User: An aspartate on one of the target's helices takes hydrogen bonds from three side chains of the starting nanobody. The target is a DUF4242 domain-containing protein from Ramlibacter tataouinensis.

Target sequence: MALFVIEREFAEQLELTADSVRLVSKINAETGVHWLFSFLSADKKKTYCLYEAPNAEAIREAARRANVPADVIVEVSEFRPESLV

Starting nanobody, numbered sequentially: QVQLVESGGGLVQAGGSLRLSCAASGRTDSIFYMGWFRQAPGKEREFVAAISWSGGSTYYADSVKGRFTISRDNAKNTVYLQMNSLKPEDTAVYYCAANTRPFLLRRPSLADYWGQGTQVTVSS

Folding the sequences together gives this model.
Amino acid sequence: MALFVIEREFAEQLELTADSVRLVSKINAETGVHWLFSFLSADKKKTYCLYEAPNAEAIREAARRANVPADVIVEVSEFRPESLV
Amino acid sequence: QVQLVESGGGLVQAGGSLRLSCAASGRTDSIFYMGWFRQAPGKEREFVAAISWSGGSTYYADSVKGRFTISRDNAKNTVYLQMNSLKPEDTAVYYCAANTRPFLLRRPSLADYWGQGTQVTVSS
Repeated sequence: MALFVIEREFAEQLELTADSVRLVSKINAETGVHWLFSFLSADKKKTYCLYEAPNAEAIREAARRANVPADVIVEVSEFRPESLV
Repeated sequence: QVQLVESGGGLVQAGGSLRLSCAASGRTDSIFYMGWFRQAPGKEREFVAAISWSGGSTYYADSVKGRFTISRDNAKNTVYLQMNSLKPEDTAVYYCAANTRPFLLRRPSLADYWGQGTQVTVSS
């Protein structure tokens, strides 16, 4: 399992609902990915989602099933200033 | 592909009631939300109500809350809009809409499929 940031851009501001979260959770379980949290841009048209996944293809499959974009997928690792002392 | 067919529009006096129906056919398993929008002459298409296809959660525009009820019949792939206490300002063409993305169908641009519309006229 590795960490990924997924950048998603939308044409307009979107509303997530409890139904939305239930669908995404089901698809993530089926595709082996785990949504940790997201950042939402100030204009509410772009998200930066942090996922645990075996690879980027699992993320693309989850995105296809959920009918959401996965415009940019970047493998990342956490970096904290305090761990450099 | 999804096809949407509305019915139930007509002329009614203020204070009256109408029930709109929207039958969905085709790949209805792809639908996330179904709902209703309306467009009065010279105005933009505006949100009226939406219902979750699987979960049954409902959402309403403030202007219709308490007067309109959206519901669905799973066996018939049909959504209904019960409109009570109708006012002249409810006069519009009412459009059934559906989307396939996992977001609330609150704006016309989020709709992937549209019906042809049904006229509702509320006389004073």

What is the evidence for each change?

Model: All structures and binding outcomes are computed, not measured. Each design is compared with the baseline, the best so far.

User: The binder's CDR3 Arg107 forms a salt bridge with target Glu12 and hydrogen-bonds to Gln13's backbone. Does Arg107Lys retain less affinity?

Model: Yes, less is predicted. Lysine only grazes both residues, suggesting that charge alone cannot replace arginine's reach and multiple hydrogen-bond donors.

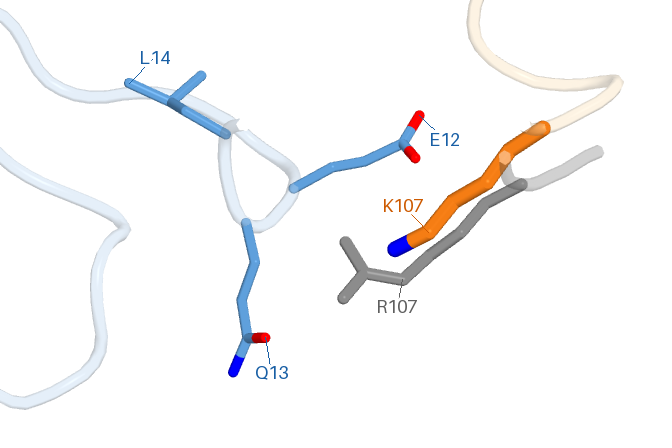
Arg107Lys near target Glu12 and Gln13, with the old side chain gray, the new one orange and target residues blue. Only one of the repeated predictions is pictured each time, with dashes for its possible hydrogen bonds; only those that persist from model to model count as bonds in the text.

User: CDR2 Ser52 hydrogen-bonds to target Asp19. Does Ser52Thr match, exceed or fall short of the baseline?

Model: It falls short in the prediction, with no reliable binding pose. The extra methyl may crowd the aspartate.

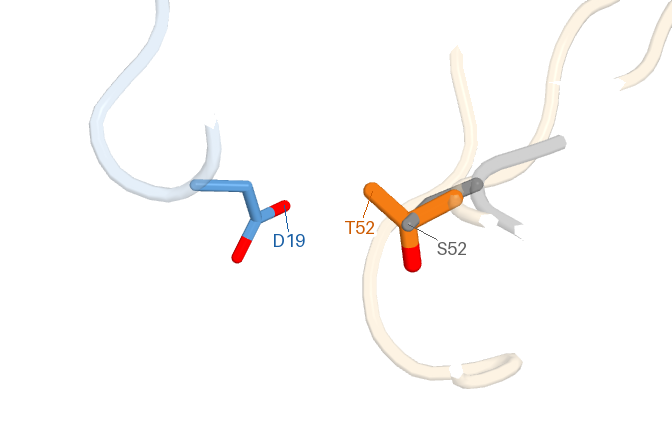
Ser52Thr beside target Asp19.

User: CDR3 Pro102 rests against target Ser20, Ala66 and Val68. Which binds more strongly, Pro102Val or the baseline?

Model: The baseline, by a wide predicted margin. The variant has no dependable pose, perhaps because proline's ring helps shape this loop.

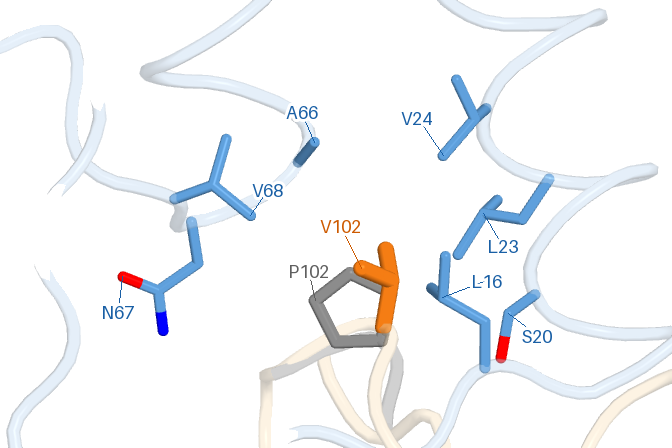
Pro102Val among target Ser20, Val24, Ala66 and Val68.

User: Neighboring Phe103 contacts target Phe10, Leu14, Leu16 and Val68. True or false: Pro102Val/Phe103Leu would outperform the baseline.

Model: True, as modelled, and it becomes the baseline. Val102 meets target Leu23, Val24 and Ala66, and adds a backbone hydrogen bond to Ala66, plausibly through the amide hydrogen proline lacks. Leu103 keeps Phe10 and Leu14, while the binder's Tyr59 gains Thr17 and Asp19. Since valine alone fares badly, the smaller leucine may let it settle; leucine alone is untested.

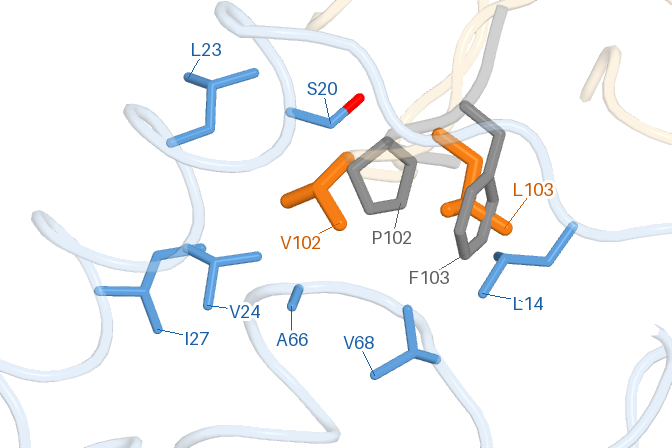
Pro102Val/Phe103Leu near target Leu14, Leu23, Val24 and Ala66.

User: CDR2 Tyr59 now lies against target Thr17 and hydrogen-bonds to Asp19. Tyr59His: gain, loss or wash?

Model: A large predicted loss, without a convincing pose. Histidine may be too short to stand in for tyrosine.

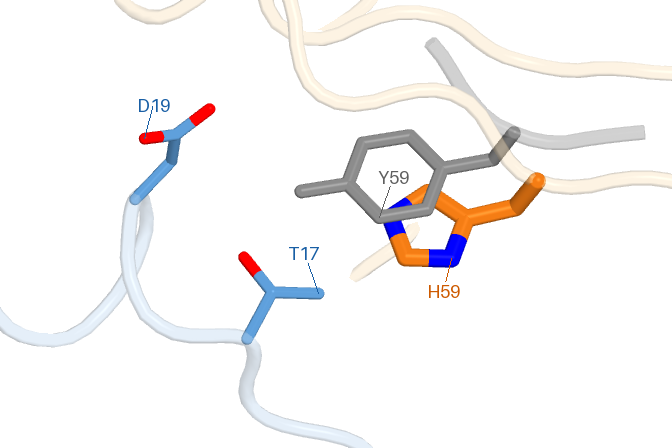
Tyr59His near target Thr17 and Asp19.

User: CDR3 Leu104 touches target Thr17. Is Leu104Phe neutral for binding?

Model: No, it is predicted to help, and joins the baseline. Phe104 covers target Glu15 and Thr17 and restores a backbone hydrogen bond to Glu15 seen in the starting design. The broad ring probably steadies the binder against this target loop.

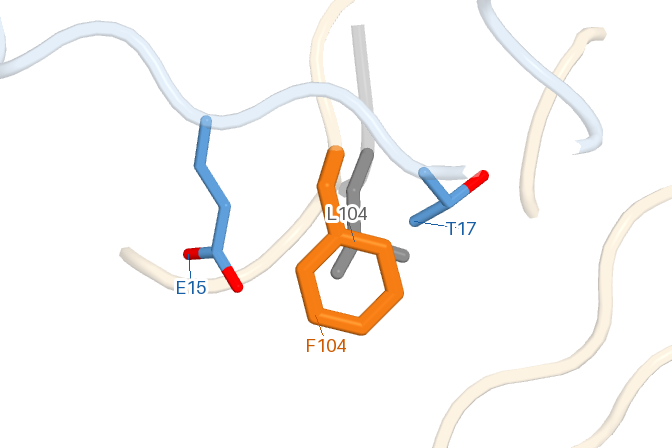
Leu104Phe beside target Glu15 and Thr17.

User: CDR1 Phe32 leans on target Leu23, and CDR3 Asp112 skims target Asn67. Does Phe32Glu/Asp112Gln retain less affinity?

Model: Yes, far less is expected, and no trustworthy pose emerges. A carboxylate suits leucine poorly, though either change could be responsible.

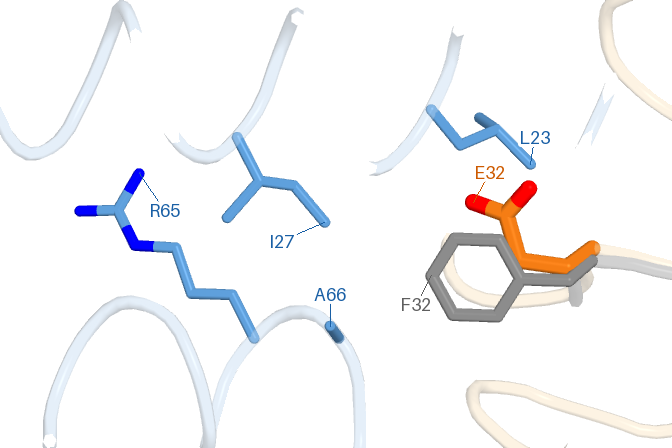
Phe32Glu, laid onto the baseline's pose, near target Leu23, Ile27 and Arg65.

User: Tyr59 currently hydrogen-bonds to target Thr17 and Asp19. Does Tyr59Asn match, exceed or trail the baseline?

Model: It trails far behind in the prediction. Asn59 loses both bonds and just brushes target Glu15. As with histidine, a shorter polar side chain seems insufficient.

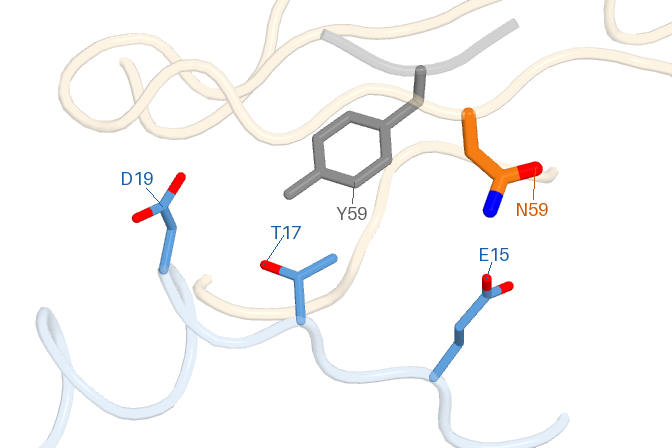
Tyr59Asn near target Glu15, Thr17 and Asp19.

User: CDR1 Tyr33 hydrogen-bonds to target Thr17 and Ser20. How does Tyr33Arg rank against the baseline?

Model: The baseline is predicted to be much stronger, and the variant's placement is uncertain. Despite nearby Asp19, flexible arginine probably cannot reproduce the bonds of a ring-held hydroxyl.

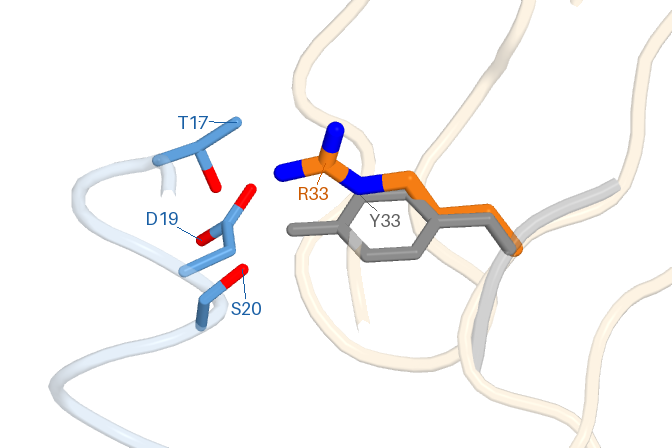
Tyr33Arg, laid onto the baseline's pose, near target Thr17, Asp19 and Ser20.

User: CDR2 Ser54 hardly reaches target Leu23. True or false: Ser54Pro would outperform the baseline.

Model: False, it is expected to underperform. Proline makes no lasting target contact. So little is lost that contacts don't explain the result; backbone strain might.

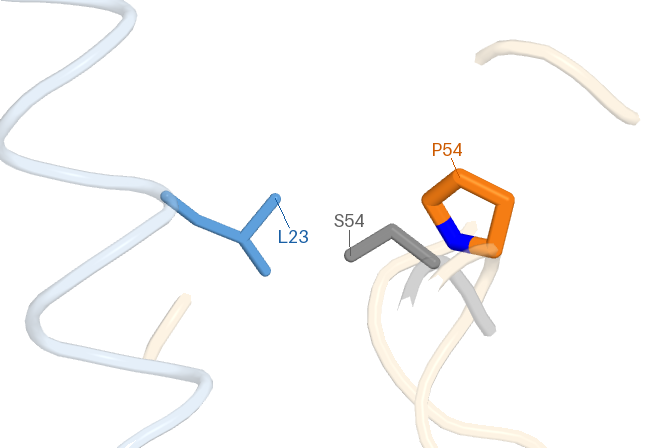
Ser54Pro near target Leu23.

User: Tyr33Pro/Ser52Asp replaces the hydroxyls bonded to target Thr17, Ser20 and Asp19. Gain, loss or wash?

Model: A heavy computed loss, with no credible pose. Proline cannot donate hydrogen bonds and Asp52 would likely repel Asp19, but their effects cannot be separated.

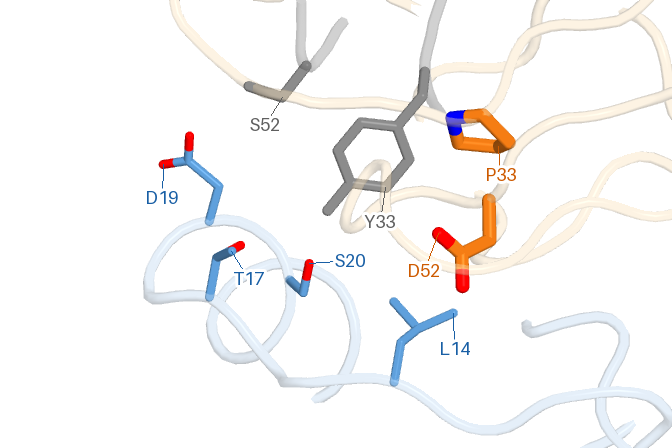
Tyr33Pro/Ser52Asp near target Thr17, Asp19 and Ser20.

User: CDR3 Arg101 rests on target Asn67, while Ser54 sits just off Leu23. Is Ser54Leu/Arg101Tyr neutral?

Model: No, it is predicted to be very detrimental. Without a reliable pose, contacts cannot say which change matters or why.

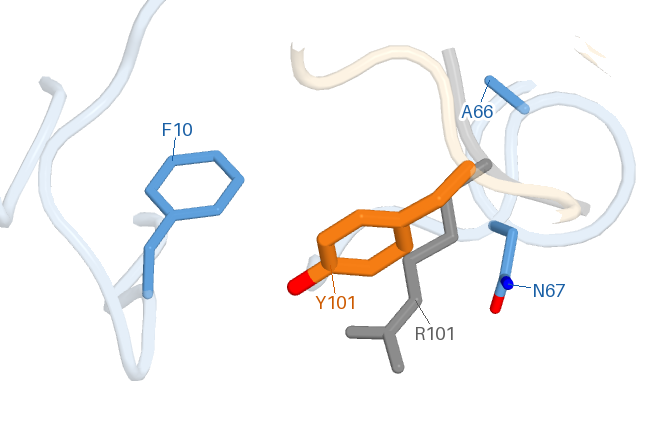
Arg101Tyr near target Phe10, Ala66 and Asn67.

User: CDR3 Leu110 lies against target Glu12. Does Leu110Arg retain less affinity?

Model: Yes, much less is predicted, with no settled pose. Glu12 already pairs with the binder's Arg107, so another positive charge may disturb that arrangement.

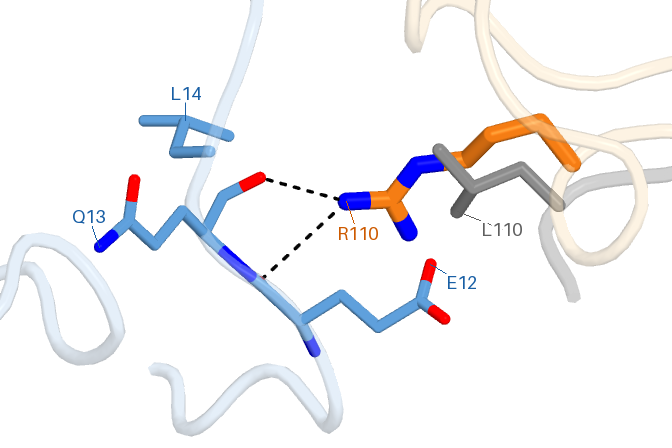
Leu110Arg near target Glu12, Gln13 and Leu14.

User: Back at Phe32, against target Leu23, does Phe32Lys match, exceed or fall short of the baseline?

Model: It falls far short, as modelled. Lysine still touches Leu23, but the binder's Thr100 loses its backbone hydrogen bond to target Asn67. This hydrophobic spot probably prefers an uncharged partner, consistent with the glutamate design.

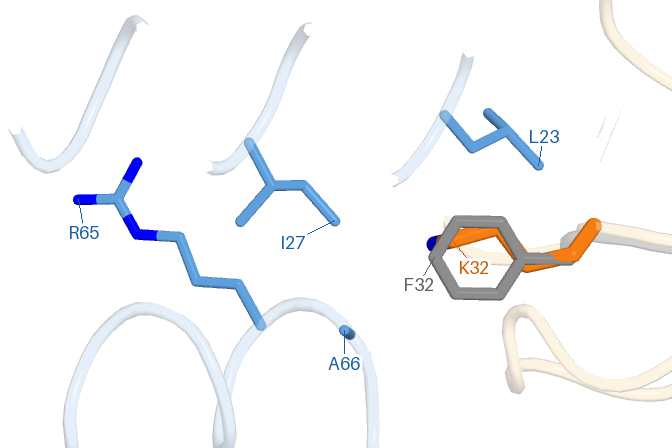
Phe32Lys near target Leu23, Ile27 and Arg65.

User: Val102 nestles against target Val24 and Ala66, and CDR3 Ser109 hydrogen-bonds to target Glu12. Which is stronger, Val102Tyr/Ser109Pro or the baseline?

Model: The baseline is expected to be far stronger; the variant finds no convincing pose. Tyrosine may overfill the space and proline removes a hydroxyl, so either could be at fault.

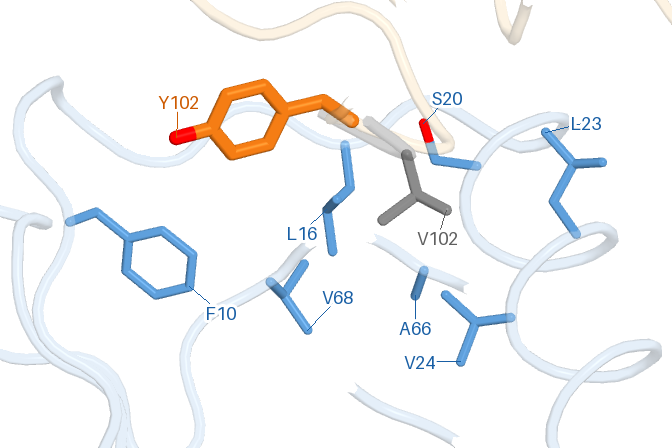
Val102Tyr, laid onto the baseline's pose, among target Ser20, Val24 and Ala66.

User: CDR2 Gly55 scarcely touches target Asp19. True or false: Gly55Tyr would outperform the baseline.

Model: True in the prediction, so it is carried forward. The ring lies across target Asp19, Arg22 and Leu23, probably helping by covering helix surface that glycine leaves bare. Leu103 also gains target Val68, although Tyr59 loses its bond to Asp19.

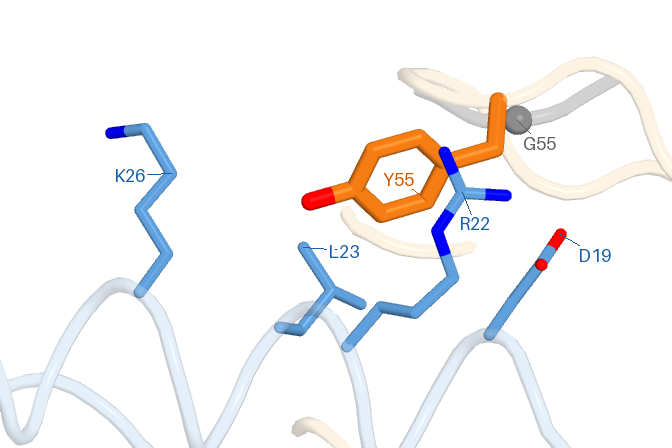
Gly55Tyr beside target Asp19, Arg22 and Leu23.

User: CDR2 Ser57 hydrogen-bonds to target Asp19. Ser57Lys: gain, loss or wash?

Model: A large predicted loss. Lysine makes only glancing contact with Asp19 despite its opposite charge, and Leu103 loses Val68. A short hydroxyl seems to fit the distance better.

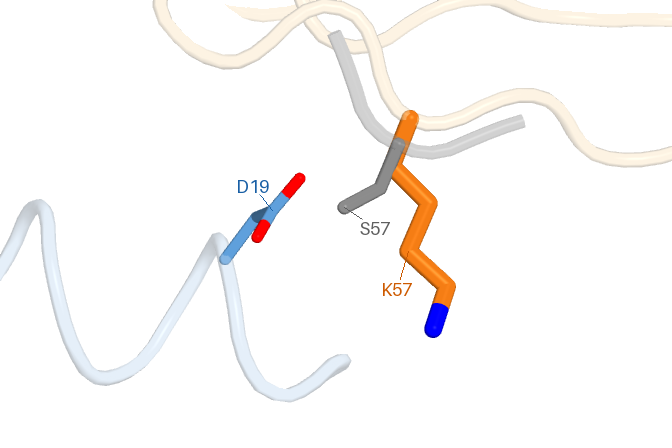
Ser57Lys beside target Asp19.

User: Tyr55 covers target Asp19, Arg22 and Leu23, and CDR3 Arg106 forms a salt bridge with target Glu15. Is Tyr55Phe/Arg106Pro neutral?

Model: No, the computed effect is severely harmful, leaving no dependable pose. Proline removes the charge and constrains the loop, but losing tyrosine's hydroxyl could also contribute.

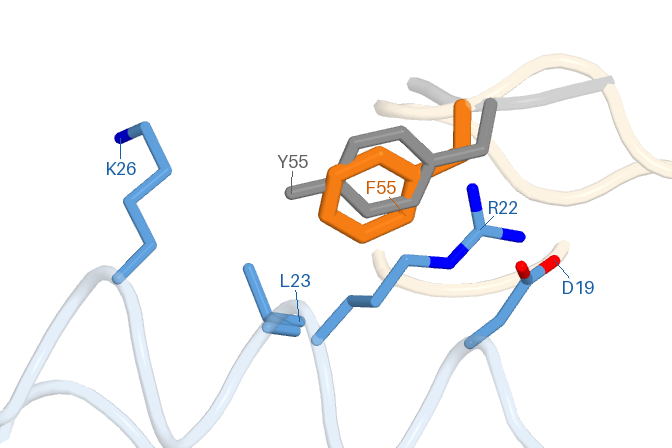
Tyr55Phe near target Asp19, Arg22, Leu23 and Lys26.

User: Phe104 spans target Glu15 and Thr17. Does Phe104Val retain less affinity?

Model: Yes, less is predicted. Valine keeps Thr17 but loses Glu15, including the backbone bond. Like leucine, it probably offers less supporting surface than the ring.

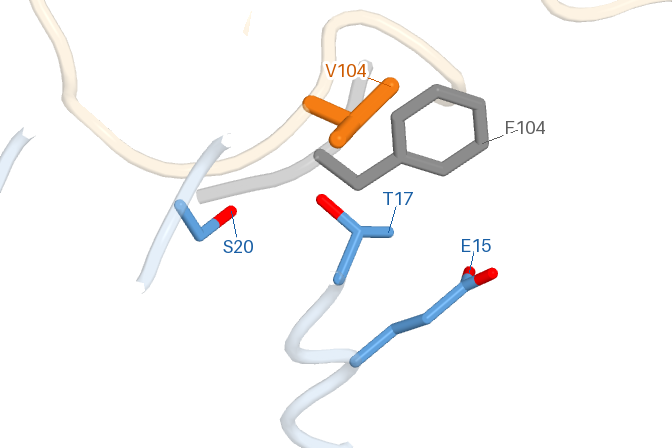
Phe104Val near target Glu15, Thr17 and Ser20.

User: Which design is best overall?

Model: Pro102Val/Phe103Leu/Leu104Phe/Gly55Tyr. It is predicted to bind far better than the start, with moderate confidence in its interface.

Its sequence: QVQLVESGGGLVQAGGSLRLSCAASGRTDSIFYMGWFRQAPGKEREFVAAISWSYGSTYYADSVKGRFTISRDNAKNTVYLQMNSLKPEDTAVYYCAANTRVLFLRRPSLADYWGQGTQVTVSS

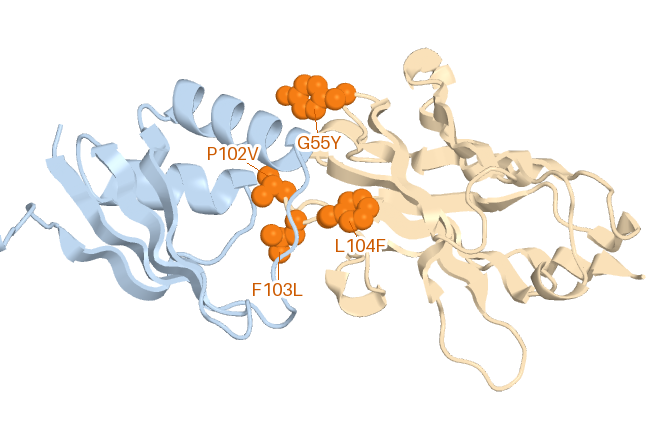
The final complex, with the target pale blue, the binder pale orange and side chains differing from the start as orange spheres.

User: What does this target want from a binder?

Model: The predictions favor short hydroxyls, Ser52 and Ser57, at target Asp19, with Tyr33 and Tyr59 bonding to Thr17 and Tyr33 also to Ser20. Binder rings Phe32 and Tyr55 cover target Leu23.

In CDR3, they favor compact hydrophobic Val102 and Leu103 together, against target Val24, Ala66, Phe10 and Val68, followed by aromatic Phe104 over Glu15 and Thr17. Arg107, Ser109 and Leu110 surround target Glu12, Arg106 pairs with Glu15, and Thr100 and Arg101 meet Asn67, though only Arg107 and Leu110 among these are tested singly.

They disfavor charge at binder position 32, smaller side chains at 59 or 104, threonine at 52, proline at 54, lysine at 107, and valine at 102 beside Phe103. Above all, nearby acidic residues do not justify adding positive charge: doing so at 33, 57 or 110 sharply weakens predicted binding.